The site on this Fur family transcriptional regulator, from Enterobacterales, posed a problem of mixed chemistry. Its helices, strands and loops set tyrosine rings and small hydrocarbon groups among lysine, arginine and glutamate. A 63-residue minibinder had to cover the nonpolar surface without stranding charges away from water or a partner. All structures and effects on binding described here were inferred by computation, not observed.

Target sequence: MSNSPYSLSTRDTALSSADCSGLRDLIESNKIRITPLRERVFNFVSNAKEKGISAYQILELMKKYNPNTKPATVYRSLYYLQQAGIIEKLECCSKFIKKNNLSSDVVTLFLICTNCGTIIQHTDHHIHTYIVNKAKDYDCALQNKGIEVKVICPECRGRV

Starting binder: GKSEEEIIDLLEDMKALRFMYEDMREQHKRGDLSDKIFKKFERFYNEEMKELEEELEKALKKQ

Predicted structure:
């Protein structure tokens, strides 16, 4: 099979090769370092799509590969990916989601359905500028990269 | 240097451990995590953080 000490085992990353391609493009453009572990954690987050995934859910998936996986191992990867701006932790539900827009210049609006948990991401320059300017009016500096807003999604509103 | 690298790694590990603890605390506050499970995580956090702090002190003294 593979004899190269530098090749990744494809058995460990069989969950999503298309998402691995998107991550590689991001690595090349942002010059971040992704280990096999970080890549696997990212793939779990990416595969959760608009529902997101908790650290506990990732831990349970990781234990299928290594039953001795510890929570700290998962959280080190999540912390790195969040600091790199690739994923975001939603405070309201403790879910991690892949960011659709990786620009760090504009705050992301996360519209989170309180009924089904679907997450809609929107980047809005006008909202960002308004909030930044308002914070400046009070001699404050905006620290948030994302703003969480509770909603009822179109599907949950359409009961017919 | 090597000592500088070690200190940076320790600081990053401590930040990740705090990130884990805050996430567990938020879940517990919402009622998504039982008191029993949260206390186990809190004990784990306290023990691991103490060990990292001791390693950091040793690394700082080597500078």
């Amino acid at each position: 099979m593979s004899n190269s000490p530098y090749s990744l085992s494809t058995r460990d990353t069989a969950l999503s090769s298309a998402d691995c391609s998107g991550l590689r493009d991001l690595i090349e453009s942002n010059k971040i370092r992704i280990t096999p572990l970080r890549e696997r954690v990212f793939n779990f987050v990416s595969n959760a799509k608009e529902k997101g995934i908790s650290a506990y859910q990732i831990l349970e998936l990781m234990k299928k590969y290594n039953p001795n996986t510890k929570p700290a191992t998962v959280y080190r990867s999540l912390y790195y990916l969040q600091q790199a701006g690739i994923i975001e932790k939603l405070e309201c539900c403790s879910k991690f989601i892949k960011k659709n827009n990786l620009s760090s210049d504009v705050v992301t609006l996360f519209l989170i359905c309180t009924n089904c948990g679907t997450i809609i991401q929107h980047t809005d320059h006008h909202i960002h500028t308004y909030i930044v300017n308002k914070a400046k009016d009070y001699d404050c500096a905006l620290q948030n990269k994302g703003i969480e807003v509770k909603v009822i999604c179109p599907e949950c509103r359409g009961r017919v | 240097g090597k000592s500088e690298e070690e200190i940076i790694d320790l600081l990053e590990d401590m930040k990740a451990l705090r990130f884990m603890y805050e996430d567990m605390r938020e879940q517990h506050k919402r009622g998504d995590l039982s008191d029993k499970i949260f206390k186990k995580f809190e004990r784990f956090y306290n023990e691991e953080m103490k060990e990292l702090e001791e390693e950091l002190e040793k690394a700082l003294k080597k500078q």

The binder faced the site with two helices. Below, residues numbered 51 or lower belong to the binder, and higher numbers to the target. Each mutant was built on the incumbent, the leading design at that point, and compared with it.

## Mutant 1: D13Q

Asp13, in the binder's first helix, formed a salt bridge with target Arg76. D13Q was expected to leave affinity about unchanged, so the starting design stayed. The neutral glutamine only grazed Arg76, suggesting that this salt bridge had been worth little.

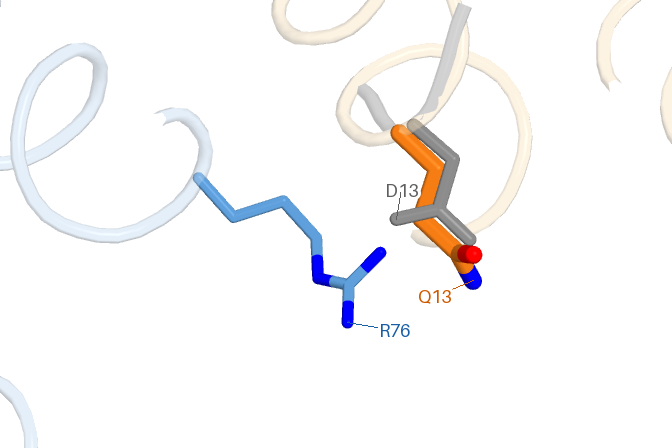
D13Q beside Arg76, with the old side chain gray, the new one orange and target residues blue. Each close-up shows one of several predicted models, with close polar atoms joined by dashes; the discussion ignores those that don't recur across predictions.

## Mutant 2: F44M

Phe44, in the second helix, rested against target Ala72. F44M was expected to enhance affinity and became the incumbent. The binder shifted, with Met44 against Leu59 and Asp9 gaining a salt bridge and a backbone hydrogen bond with Arg76, while contacts with Leu78 and Tyr79 were lost. The flexible methionine may have allowed a better seating than the rigid ring.

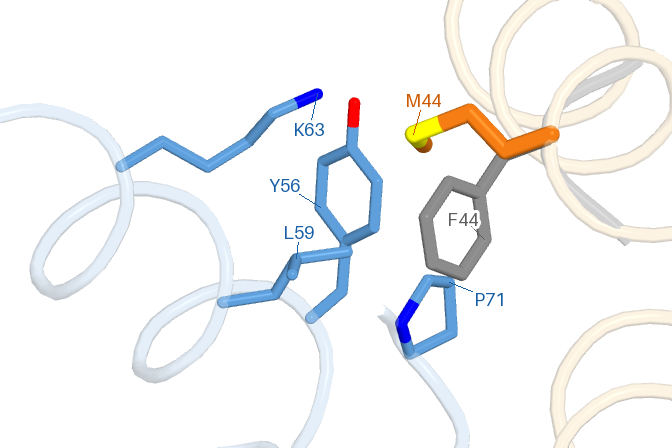
F44M near target Tyr56, Leu59, Lys63 and Pro71, with the old binder laid onto the new pose.

## Mutant 3: F41N

Phe41, in the second helix, lay against target Tyr56 and Pro71. No real change in affinity was predicted for F41N, which was set aside. Asn41 hydrogen-bonded to Tyr56, and the binder moved again, regaining Leu78 and Tyr79 but losing Asp9's hold on Arg76. The gains and losses may have cancelled.

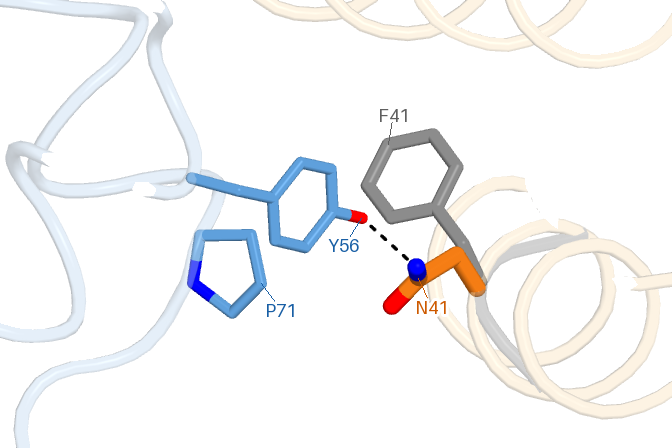
F41N with target Tyr56 and Pro71, the old binder overlaid on the new pose.

## Mutant 4: D23L

Asp23, in the first helix, made a salt bridge with target Lys89 and a hydrogen bond to Ser94, close to the like charge of Glu91. D23L was expected to reduce affinity sharply. The mutant could not be placed reliably on the target, so its contacts were unknown. Leucine can make neither polar interaction, which plausibly explains the loss.

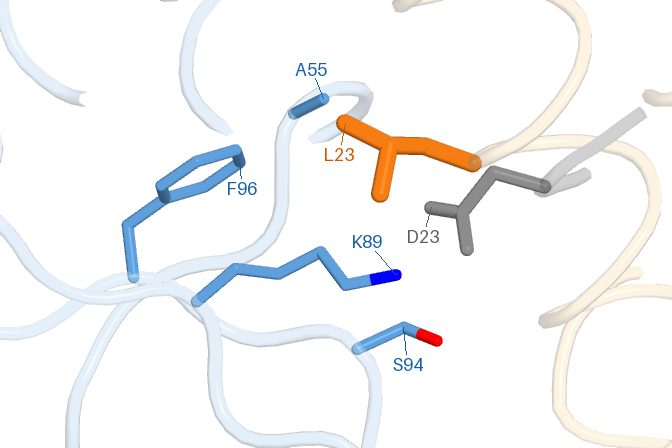
D23L among target Ala55, Lys89, Ser94 and Phe96.

## Mutant 5: E12N/R30T

In the first helix, Glu12 brushed target Arg76 and Arg30 hydrogen-bonded to Ser94. Together, E12N/R30T were expected to reduce affinity greatly. Neither new residue kept a stable contact, and Asp9 lost its backbone hydrogen bond with Arg76. Threonine may have been too short to reach the target, but the two mutations' effects could not be separated.

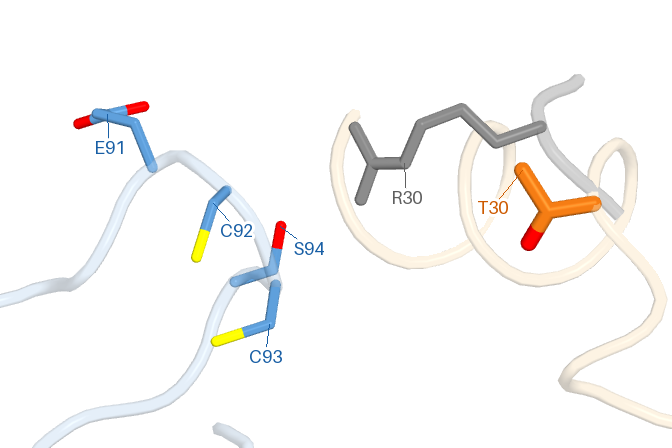
R30T with target Glu91, Cys92, Cys93 and Ser94.

## Mutant 6: A16K

Ala16, in the first helix, sat against target Tyr75 and Arg76. A large reduction in affinity was expected from A16K. The lysine hardly met Tyr75, and Asp9 lost both its links to Arg76. A positive charge placed beside the arginine probably repelled it.

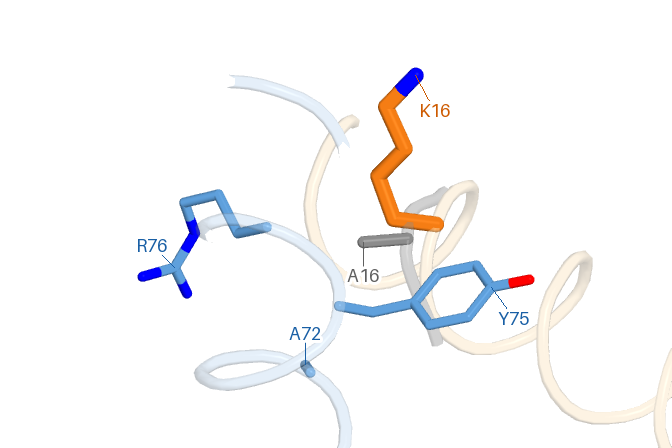
A16K beside target Ala72, Tyr75 and Arg76.

## Mutant 7: F19A

Phe19, in the first helix, leaned on target Tyr75. F19A was expected to enhance affinity and was carried forward with F44M. Alanine still reached Tyr75, and no other contacts changed, so they did not explain the gain. The ring may have been surplus bulk, and alanine also favors a helix.

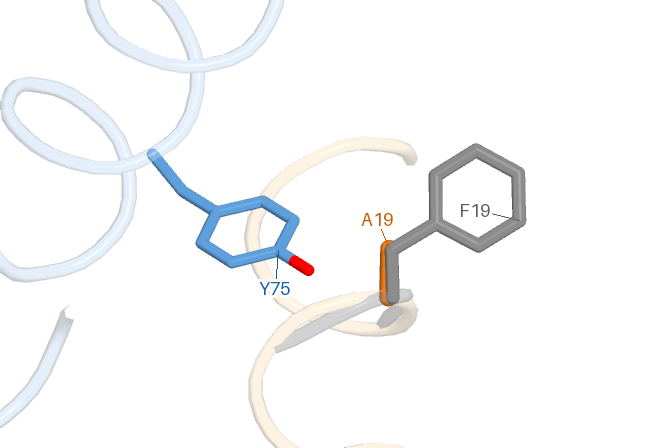
F19A next to target Tyr75.

## Mutant 8: D13S/M20F

Asp13 touched target Ala72 and paired with Arg76, while Met20, also in the first helix, lay among Ala55, Tyr56, Pro71 and Tyr75. The double mutant D13S/M20F was expected to enhance affinity, and both mutations joined the incumbent.

Ser13 hydrogen-bonded to Arg76. Phe20 kept the methionine's partners and added Leu59, which Phe41 now reached too. A broad ring plausibly filled this nonpolar patch more completely, although neither mutation was tested alone.

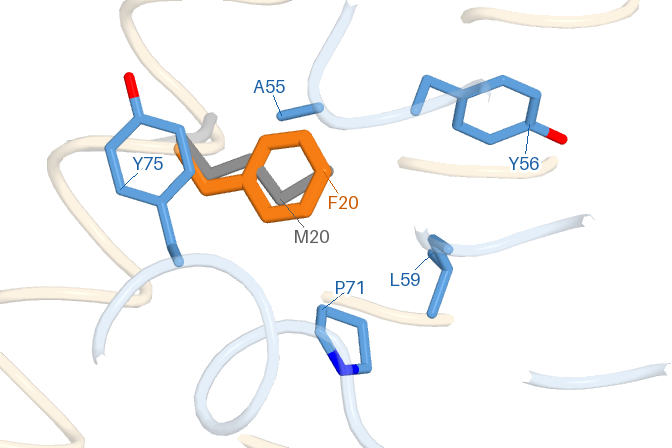
M20F amid target Ala55, Tyr56, Leu59, Pro71 and Tyr75.

## Mutant 9: R30M

Arg30 still donated a hydrogen bond to target Ser94. With R30M, predicted affinity held roughly level, and the incumbent stayed. Met30 just skimmed Cys92, and Asp23 traded its hydrogen bond to Ser94 for simple contact. Neither bond to the serine appeared essential.

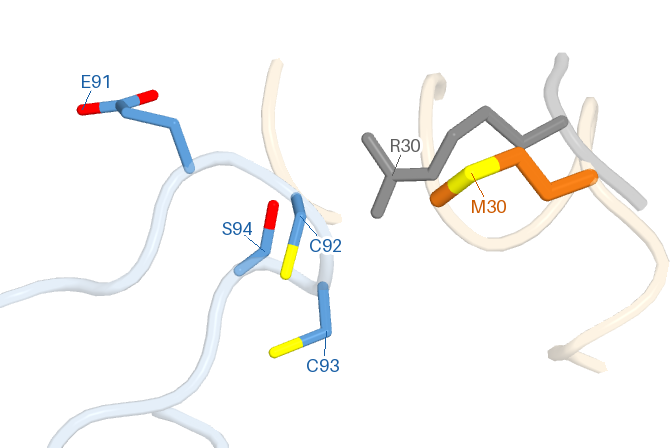
R30M near target Glu91, Cys92, Cys93 and Ser94.

## Mutant 10: E12D/E48Y

Glu12 had only a glancing contact with target Arg76. Glu48, in the second helix, lay against Lys70 and Ala72 and hydrogen-bonded to the Ala72 backbone. E12D/E48Y was expected to reduce affinity.

Asp12 remained marginal, while Tyr48 kept only Lys70. Phe41 also left Leu59, and Met44 left Tyr56. Losing a carboxylate suited to a backbone NH may have loosened the second helix, though the pairing left the cause uncertain.

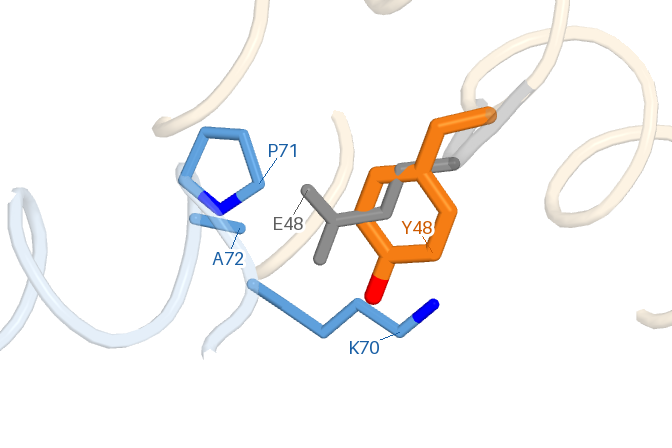
E48Y with target Lys70, Pro71 and Ala72.

## Mutant 11: E12L/F20V

Glu12 lay at the edge of target Arg76, and Phe20 spanned Ala55, Tyr56, Leu59, Pro71 and Tyr75. The combination E12L/F20V was expected to reduce affinity severely. Leu12 stayed peripheral, but Val20 reached only Ala55 and Tyr75, and the hydrogen bonds from Asp23 to Tyr75 and Arg30 to Ser94 disappeared. Valine probably underfilled the patch, although Leu12 may have contributed.

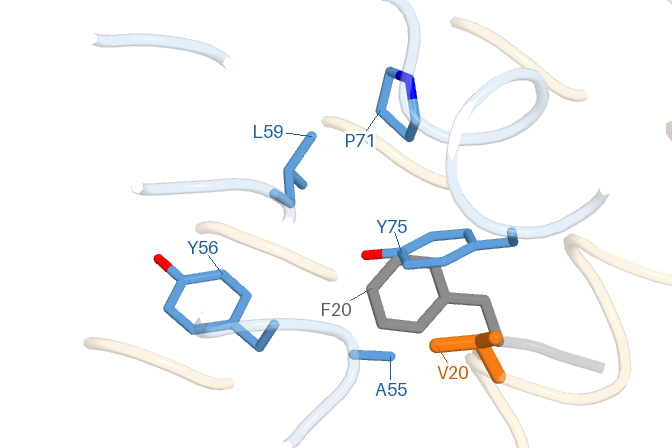
F20V with target Ala55, Tyr56, Leu59, Pro71 and Tyr75.

## Mutant 12: D23N/E48Q

Asp23 bonded to target Tyr75, Ser94 and Lys89, while Glu48 held Lys70 and Ala72. D23N/E48Q, which turned both acids into amides, was expected to reduce affinity by a wide margin. Asn23 made only a hydrogen bond to the Ser94 backbone, and Gln48 scarcely reached Lys70 and Pro71. Since the shapes were nearly preserved, charge or hydrogen-bonding pattern probably mattered at one or both positions.

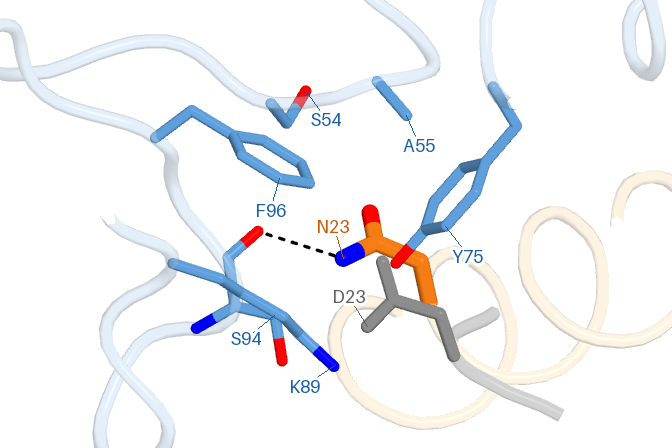
D23N among target Ser54, Ala55, Tyr75, Lys89, Ser94 and Phe96.

## Mutant 13: A16G/F20I

Ala16 met target Tyr75 and Arg76, one helical turn from Phe20 in its nonpolar patch. For A16G/F20I, a steep reduction in affinity was expected. Gly16 kept only a trace of contact with Tyr75, and Ile20, like valine, missed Tyr56, Leu59 and Pro71. Poor filling was again a likely cause, but glycine could also have destabilized the helix.

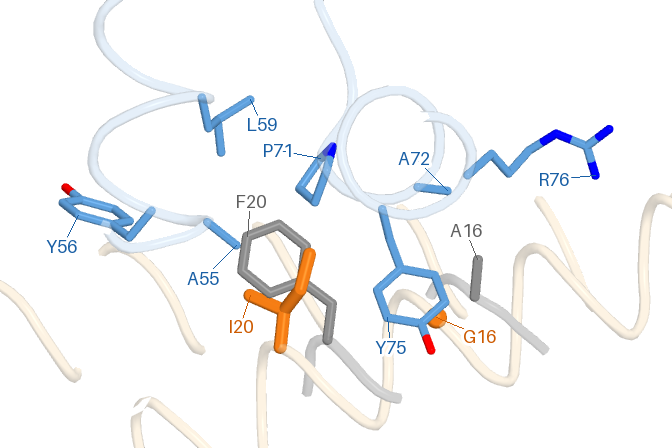
A16G/F20I with target Ala55, Tyr56, Leu59, Pro71, Ala72, Tyr75 and Arg76.

## Mutant 14: E12D/R30Q

E12D/R30Q altered Glu12, on the fringe of target Arg76, and Arg30, the partner of Ser94. Affinity was expected to stay much the same, and the mutant was not kept. Asp12 still only brushed Arg76, while Gln30 hydrogen-bonded to the Cys92 backbone. Position 30 thus seemed not to need a charge. The tolerance of E12D here also pointed toward E48Y as the problem in mutant 10, without proving it.

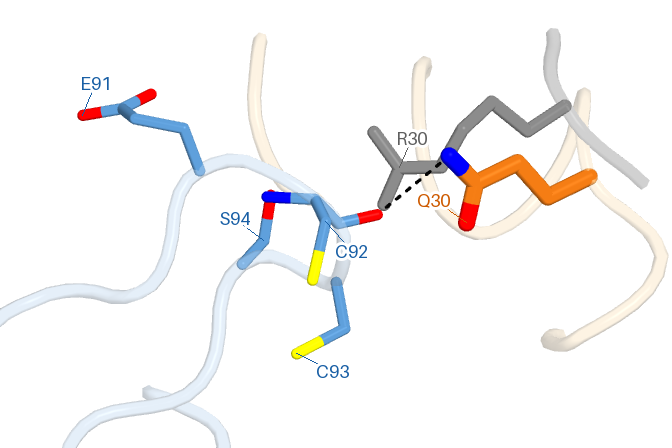
R30Q beside target Glu91, Cys92, Cys93 and Ser94.

## Mutant 15: D9F/A16L

Asp9, in the first helix, held target Arg76 by a salt bridge and a backbone hydrogen bond, and Ala16 touched Tyr75 and Arg76. D9F/A16L was predicted to be roughly neutral for affinity, leaving the incumbent in place.

Phe9 kept the backbone bond and lay against Arg76, while Leu16 added Tyr79. These contacts may have offset the loss of the salt bridge and of Asp23's bond to Tyr75. Room for leucine suggested that charge, more than bulk, had troubled Lys16.

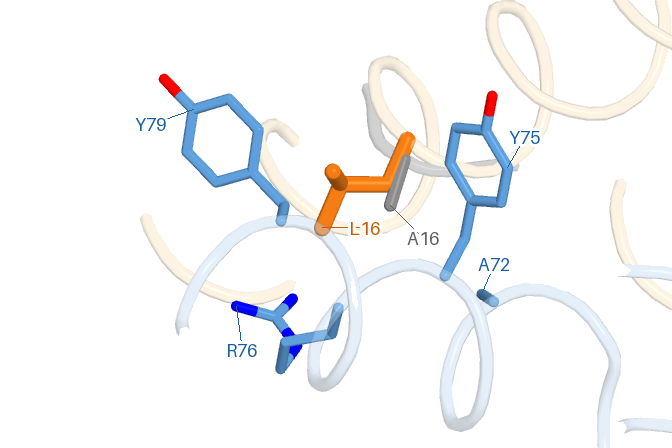
A16L with target Ala72, Tyr75, Arg76 and Tyr79.

## Mutant 16: M44A/E48K

Met44 covered target Tyr56 and Leu59, and Glu48, a turn further along, engaged Lys70 and Ala72. M44A/E48K was expected to reduce affinity drastically. Neither replacement held a lasting contact. Alanine probably fell short of the nonpolar surface and lysine brought a like charge toward Lys70, but their separate costs were unknown.

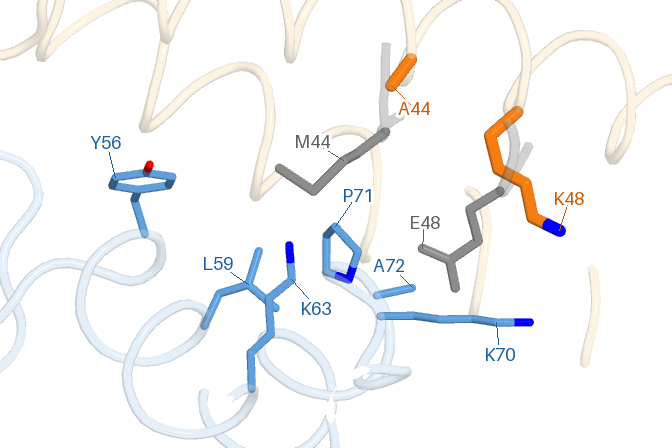
M44A/E48K near target Tyr56, Leu59, Lys63, Lys70, Pro71 and Ala72.

## Mutant 17: D23E

Asp23 hydrogen-bonded to target Tyr75 and Ser94 and formed a salt bridge with Lys89. D23E, one methylene longer, was expected to reduce affinity substantially.

Glu23 kept Lys89 and Ser94, but lost Tyr75 and came near the negative Glu91. Phe20 also withdrew from Tyr56 and Leu59, and Phe41 from Leu59. The extra length may have pushed the binder off the nonpolar patch, so the right charge alone seemed insufficient.

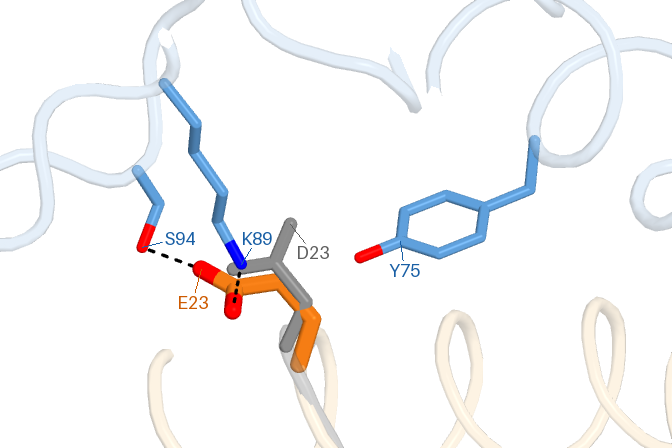
D23E with target Tyr75, Lys89 and Ser94.

## The final design

The best design overall was mutant 8, carrying D13S/F19A/M20F/F44M. It was expected to enhance affinity greatly over the start, and its interface was predicted with confidence.

Final binder: GKSEEEIIDLLESMKALRAFYEDMREQHKRGDLSDKIFKKFERMYNEEMKELEEELEKALKKQ

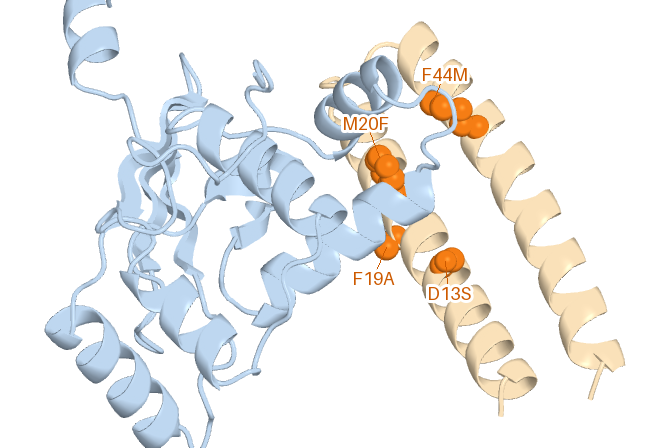
The final complex, with the target pale blue, the binder pale orange and side chains that differ from the start as orange spheres.

## What the target wanted

The predictions favored a well-filled nonpolar center. Binder Phe20 spanned target Ala55, Tyr56, Leu59, Pro71 and Tyr75, with a flexible Met44 alongside on Tyr56 and Leu59. Alanine was preferred to phenylalanine at position 19, and alanine or leucine suited position 16.

Around that center, the predictions favored two acids. Asp23, facing target Lys89, Tyr75 and Ser94, was the clearest requirement, since even glutamate could not substitute. Glu48, at Lys70 and the Ala72 backbone, also looked valuable, although it was only changed alongside other residues. Binder positions 9, 12, 13, 30 and 41 each accepted some change.

The features to avoid were a positive charge at position 16 and a longer or uncharged residue at 23. Evidence from double mutants also argued against valine or isoleucine at 20, glycine at 16, threonine at 30, alanine at 44 and loss of the acid at 48.